Side-chain changes in a minibinder against a Thermoanaerobacter protein

The target was a nucleotide modification associated domain-containing protein from Thermoanaerobacter thermohydrosulfuricus. Its site was a helical surface where aromatic and aliphatic side chains lay among charged and polar ones.

Target sequence: MNEMQISKQEEFGKTRIVEITDKHLYEEIVKELYDIYKRKNHDYGDSFSIVYKKFGLQSAVIRLWDKLLRLETLLNAEAQVDESIEDTLKDIANYAILTLMELKKSNKSYLQL

Starting binder, 63 residues: DPIDIERLIRNPETPDERRRLIAIARRPPHPDLIASNRLLAQAAESGDSKMAALALAIIRENQ

Folding the sequences together gives this model.
Amino acid sequence: MNEMQISKQEEFGKTRIVEITDKHLYEEIVKELYDIYKRKNHDYGDSFSIVYKKFGLQSAVIRLWDKLLRLETLLNAEAQVDESIEDTLKDIANYAILTLMELKKSNKSYLQL
Amino acid sequence: DPIDIERLIRNPETPDERRRLIAIARRPPHPDLIASNRLLAQAAESGDSKMAALALAIIRENQ
Repeated sequence: MNEMQISKQEEFGKTRIVEITDKHLYEEIVKELYDIYKRKNHDYGDSFSIVYKKFGLQSAVIRLWDKLLRLETLLNAEAQVDESIEDTLKDIANYAILTLMELKKSNKSYLQL
Repeated sequence: DPIDIERLIRNPETPDERRRLIAIARRPPHPDLIASNRLLAQAAESGDSKMAALALAIIRENQ
């Protein structure tokens, strides 16, 4: 994909090629996040929501903090860790999405204020 | 769920229950659970059973 690369339309719509590439990357990442969400929901049930309902927003903050500290650990590693960094960032993104879902669910009856 | 986490933290009833809480709080943190383990230690020190239960819930989920 990144190949669209180079030679093709690089002289014609350089700005457009960058915009198309960025859009495809964004959409691809969003699709990966949704696939992870579906798999984890199938395997583990709705444990994020259960913990969030009991402990509130702080549960999400702690989970995000765990992932940020994991990412910091990976920055200090010498070996090739690209897959671990991407996995950690996807977990961070999905925790943020799951938190937004909980906020919207708890405020749904008040959206009409 | 063999042990009520909130009860264990708030009022451990036996020496075994106290030993388990101390052992959990003393474990070297898994790299993925540094913040959760810090929360557990802080909650144990301050007697905050709700936060300890939160930390344990996240820690157990990842074991």

Initially, binder helix 3 lay against target I62, W65, D66 and L69, while helix 4 ran past target F55, Q58, S59, I62 and R63. All structures and outcomes here were computational estimates, which only experiments could confirm. Each variant was built on the baseline, the best design so far, and compared with it. Changes always refer to binder residues.

1. L33->K with L54->Y underperformed the starting design in silico. Loop residue L33 had only grazed target D66, whereas L54 in helix 4 had rested against target F55, Q58 and S59. The variant could not be placed reliably. Tyrosine may have been too bulky or polar there, though the lysine could also have contributed.

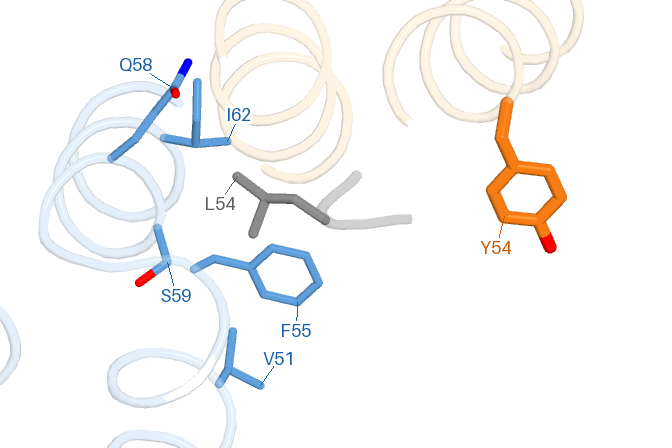
L54->Y, overlaid on the earlier pose near target F55, Q58 and S59, with the old side chain gray, the new one orange and target residues blue. Each close-up shows one of several predicted models, with close polar atoms joined by dashes; the text follows the consensus of the predictions, so the two can differ.

2. A35->F, S36->R and A53->S together also underperformed. In helix 3, A35 had touched target W65 and D66, and S36 had hydrogen-bonded to D66 through both backbone and side chain. A53 in helix 4 had met target F55. No dependable pose emerged, but losing the compact serine's bond or putting a hydroxyl against the target's ring could have been costly.

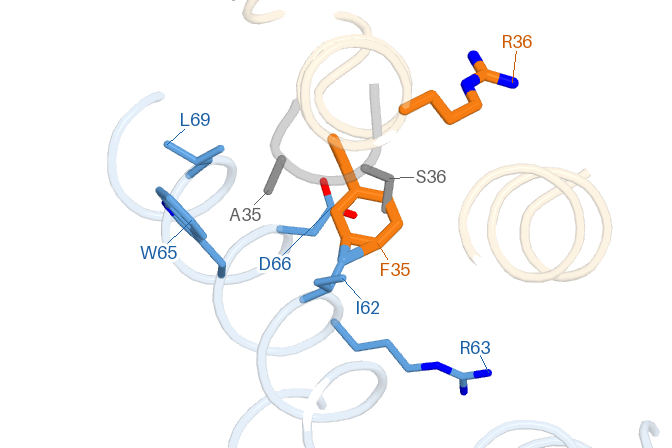
A35->F and S36->R beside target I62, W65, D66 and L69.

3. A35->F paired with L54->I outperformed the starting design in silico and became the baseline. F35 kept alanine's contacts, including the backbone hydrogen bond to target D66, and extended to target I62 and L69. I54 retained leucine's partners and added target I62. Binder D32 gained a salt bridge to target K67, while binder I34 lost its backbone bond to D66. Fuller hydrophobic packing plausibly helped, though neither change could be credited alone.

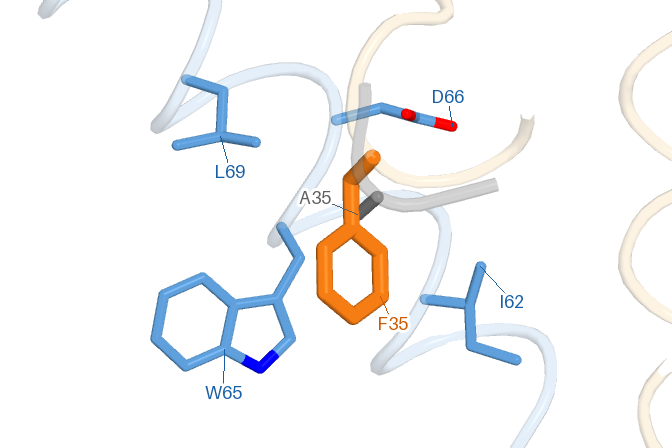
A35->F among target I62, W65, D66 and L69.

4. With L33->F and K50->R, the design underperformed by a wide margin. L33 had made only marginal contact with target D66, as had K50 in helix 4 with target Q58. The variant had no trustworthy pose, and those faint contacts did not explain the drop.

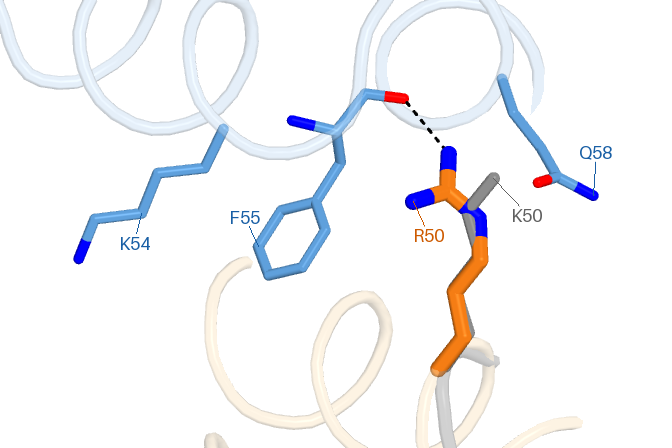
K50->R near target K54, F55 and Q58.

5. P31->S plus F35->H underperformed the baseline. Loop residue P31 had leaned on target R70, and F35 had covered the patch around target I62, W65 and L69. The new placement was uncertain. Serine may have loosened the loop, and the more polar histidine may have suited that patch less well.

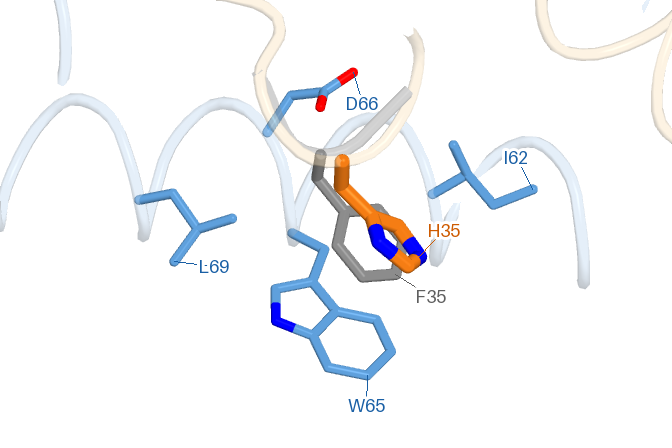
F35->H facing target I62, W65, D66 and L69.

6. I9->M and E61->S strongly outperformed the baseline in silico, and both were carried forward. In helix 1, M9 reached target F55, where I9 had made no lasting contact. In helix 4, S61 hydrogen-bonded to target R63, replacing glutamate's salt bridge to it and giving up the contacts with target S47. Binder A57 picked up target F55 and binder I58 picked up target S59, although I54 left target I62. A flexible methionine and a smaller residue at 61 may together have let the helices settle around F55.

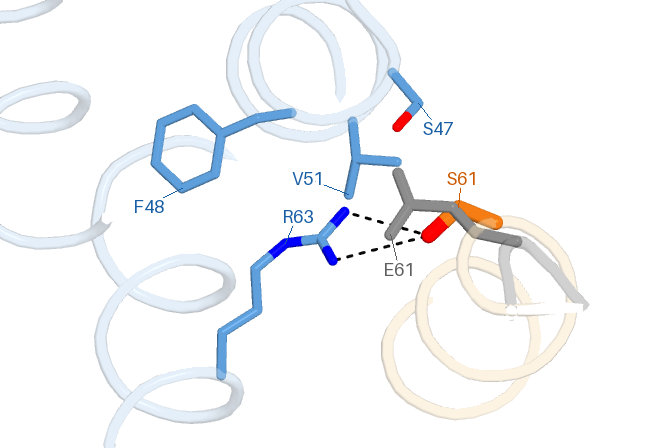
E61->S with target S47, F48, V51 and R63.

7. The combination of F35->M, I54->H and A57->I underperformed badly. F35 had spanned the patch around target W65, while I54 and A57 had both touched target F55. With no reliable pose, the lost ring, the added polarity at 54 and crowding at 57 all remained possible causes.

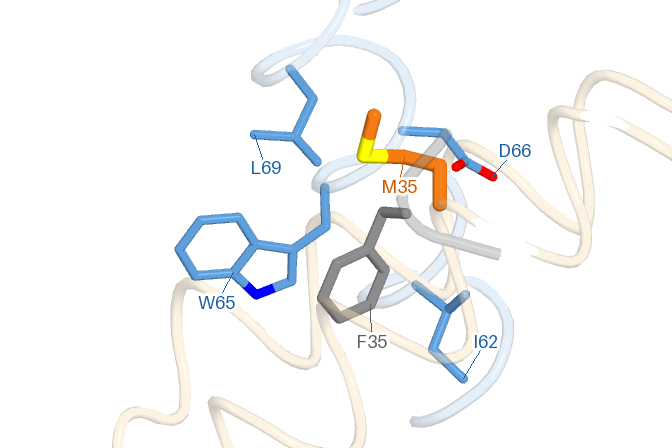
F35->M, overlaid on the earlier pose beside target I62, W65 and L69.

8. E6->W, I54->L and S61->T greatly underperformed the baseline. E6 in helix 1 had formed a salt bridge with target K54, whereas W6 found no stable partner. L54 added target Q58 and I62, and T61 kept the bond to target R63 while touching S47. The binder's terminal Q63 reached target K40 and Y44, but A57 lost target F55. The added contacts evidently did not compensate, perhaps because the charge pair mattered more.

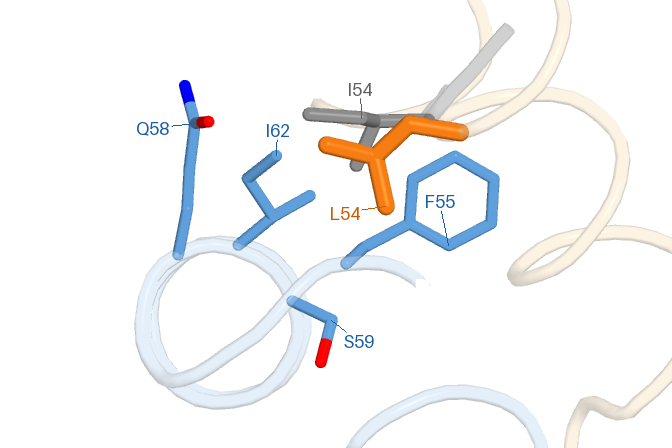
I54->L against target F55, Q58, S59 and I62.

9. A variant carrying L39->Y and I58->W underperformed in silico. Y39 in helix 3 met target I62, as leucine had. W58 in helix 4 kept target S59, I62 and R63, reached F48 and V51, and hydrogen-bonded to the S59 backbone. Binder D32 and I54 also gained contacts, but A57 lost target F55 and S61 lost its bond to target R63. The large indole may have shifted helix 4 at its neighbors' expense.

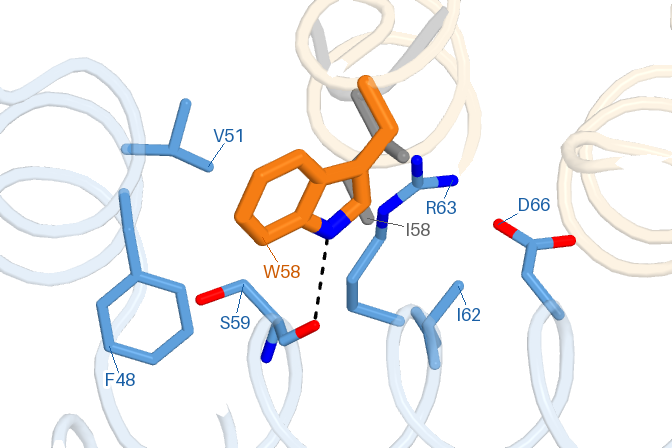
I58->W among target F48, V51, S59, I62 and R63.

10. F35->A with I54->L, restoring the starting residues at both positions, underperformed heavily. The variant could not be positioned with confidence. Alanine presumably could not match phenylalanine's reach to target I62 and L69, in line with variant 3, but position 54 had again changed alongside it.

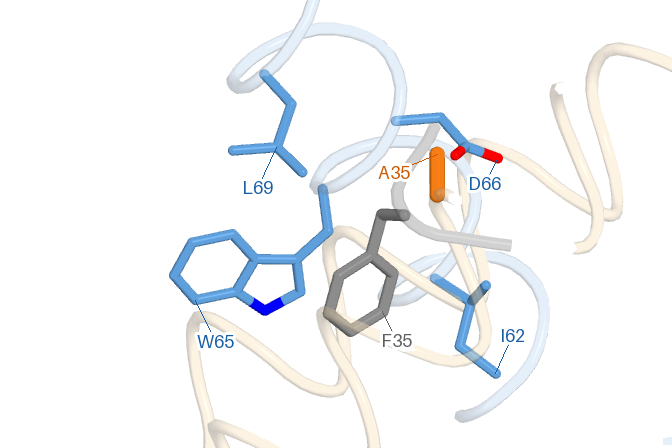
F35->A, overlaid on the earlier pose near target I62, W65 and L69.

11. E6->D, I34->L and K50->R outperformed in silico and formed the new baseline. D6 preserved the salt bridge to target K54 with a shorter side chain. L34 in helix 3 settled against target L69, which I34 had only brushed. R50 skimmed target F55 and Q58, where K50 had lacked a steady contact, and binder I5 joined the packing on F55. Better packing with the charge pair intact was a plausible explanation, though no change was isolated.

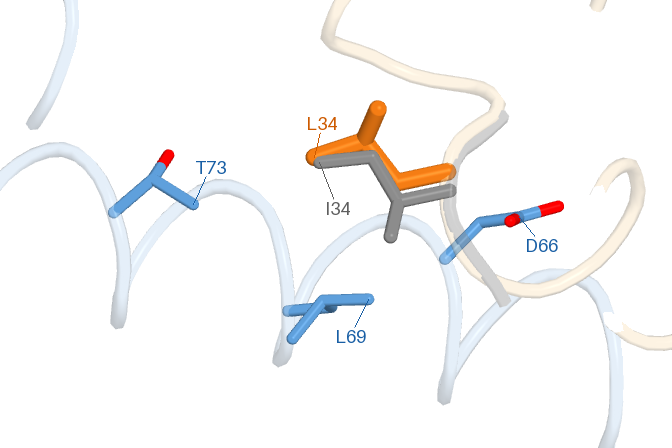
I34->L beside target D66, L69 and T73.

12. Together, M9->I, L33->N and I54->V underperformed sharply. I9 kept target F55 but lacked methionine's contact with target K54. N33 grazed target D66 much as leucine had. V54 held target F55 and S59 but lost Q58, and binder A57 came away from F55. The shorter side chains may have left this region underfilled.

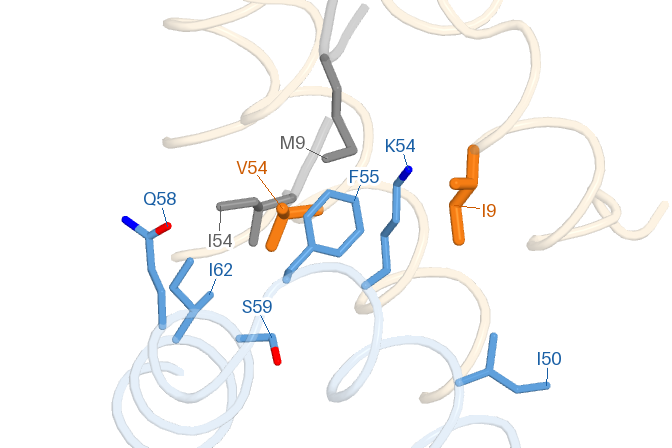
I54->V and M9->I near target K54, F55, Q58 and S59.

13. L33->N and I54->V, with M9 retained, still underperformed by a large margin. The change at 9 was therefore not needed for a steep drop. N33 again stayed peripheral, while V54 exchanged target Q58 for I62. Valine's smaller volume was a reasonable suspect, but an effect of asparagine on the loop could not be excluded.

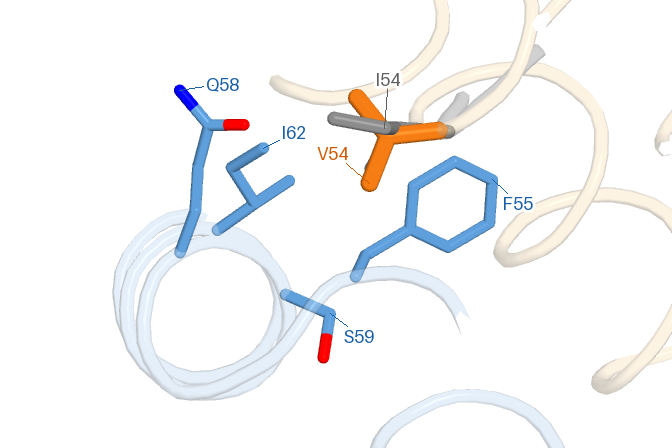
I54->V facing target F55, Q58, S59 and I62.

14. D6->W plus R50->L severely underperformed the baseline. W6 lay against target K54 and F55, and L50 made fuller contact with F55 than arginine had. However, the salt bridge to K54 disappeared, as did the target contacts of binder I5 and M9. As in variant 8, tryptophan seemed a poor substitute for an acid at 6, though neither variant changed it alone.

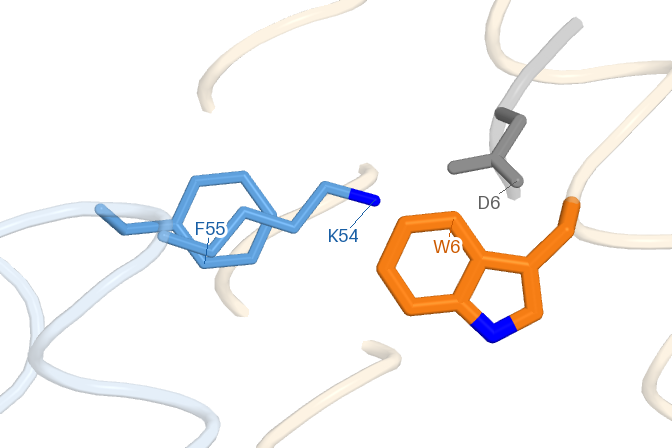
D6->W near target K54 and F55, with the old binder overlaid on the new pose.

15. With I54->R and I58->V, the design greatly underperformed in silico. The isoleucines had between them covered target F55, Q58, S59, I62 and R63, and no credible pose was found without them. Placing a charge in this packed region while shrinking its neighbor probably disrupted the fit of helix 4.

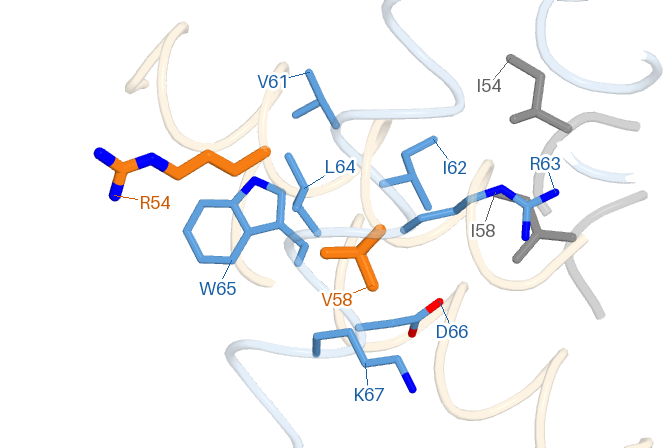
I54->R and I58->V, overlaid on the earlier pose, with target I62, R63, W65 and D66.

16. L34->F and F35->I underperformed by a wide margin. F34 kept target L69 and gained a backbone hydrogen bond to target D66. I35 retained target W65, L69 and its own backbone bond, but no longer packed against I62 or D66. Binder I5 and A57 both lost target F55. Branched isoleucine may have covered the patch less well than a flat ring, or the added bulk at 34 may have tilted the binder.

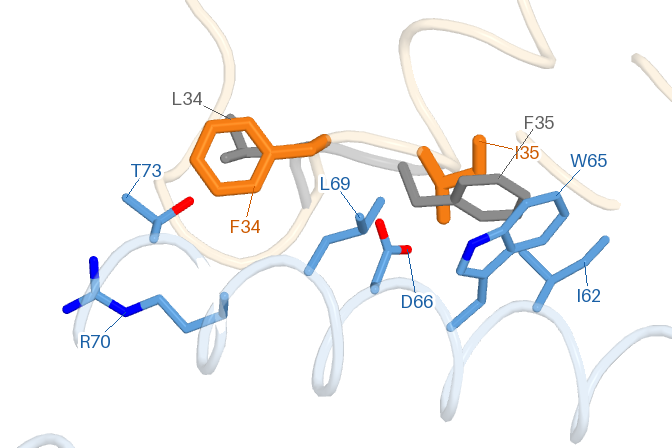
L34->F and F35->I beside target I62, W65, D66 and L69.

The best design was variant 11, which far outperformed the start in silico and had a confidently predicted interface. It carried E6->D, I9->M, I34->L, A35->F, K50->R, L54->I and E61->S.

Final sequence: DPIDIDRLMRNPETPDERRRLIAIARRPPHPDLLFSNRLLAQAAESGDSRMAAIALAIIRSNQ

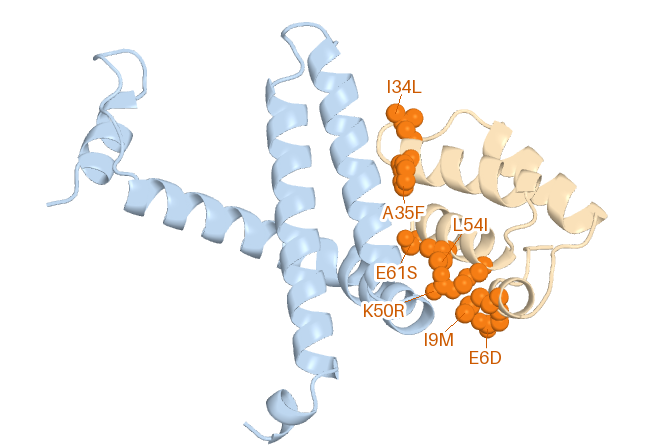
The whole final complex, with the target pale blue, the binder pale orange and side chains that differ from the start as orange spheres.

The predictions favored a binder that covered two neighboring hydrophobic areas. Target F55 was surrounded by binder I5, M9, A53, I54 and A57, and the patch of target I62, W65 and L69 took a phenylalanine at binder position 35, flanked by L34, L39 and I58. Polar contacts framed this packing: an acid at 6 for target K54, D32 for target K67 and R70, S36 for target D66, and a small serine at 61 for target R63.

Because changes came in groups, the preferences at single positions remained inferences. The predictions favored isoleucine at binder positions 54 and 58 over the smaller, bulkier or more polar alternatives tried. They disfavored variants that replaced F35, put tryptophan at 6 or altered L33, despite its slight contact. Extra contacts from large side chains were not favored when they came with the loss of existing packing on target F55.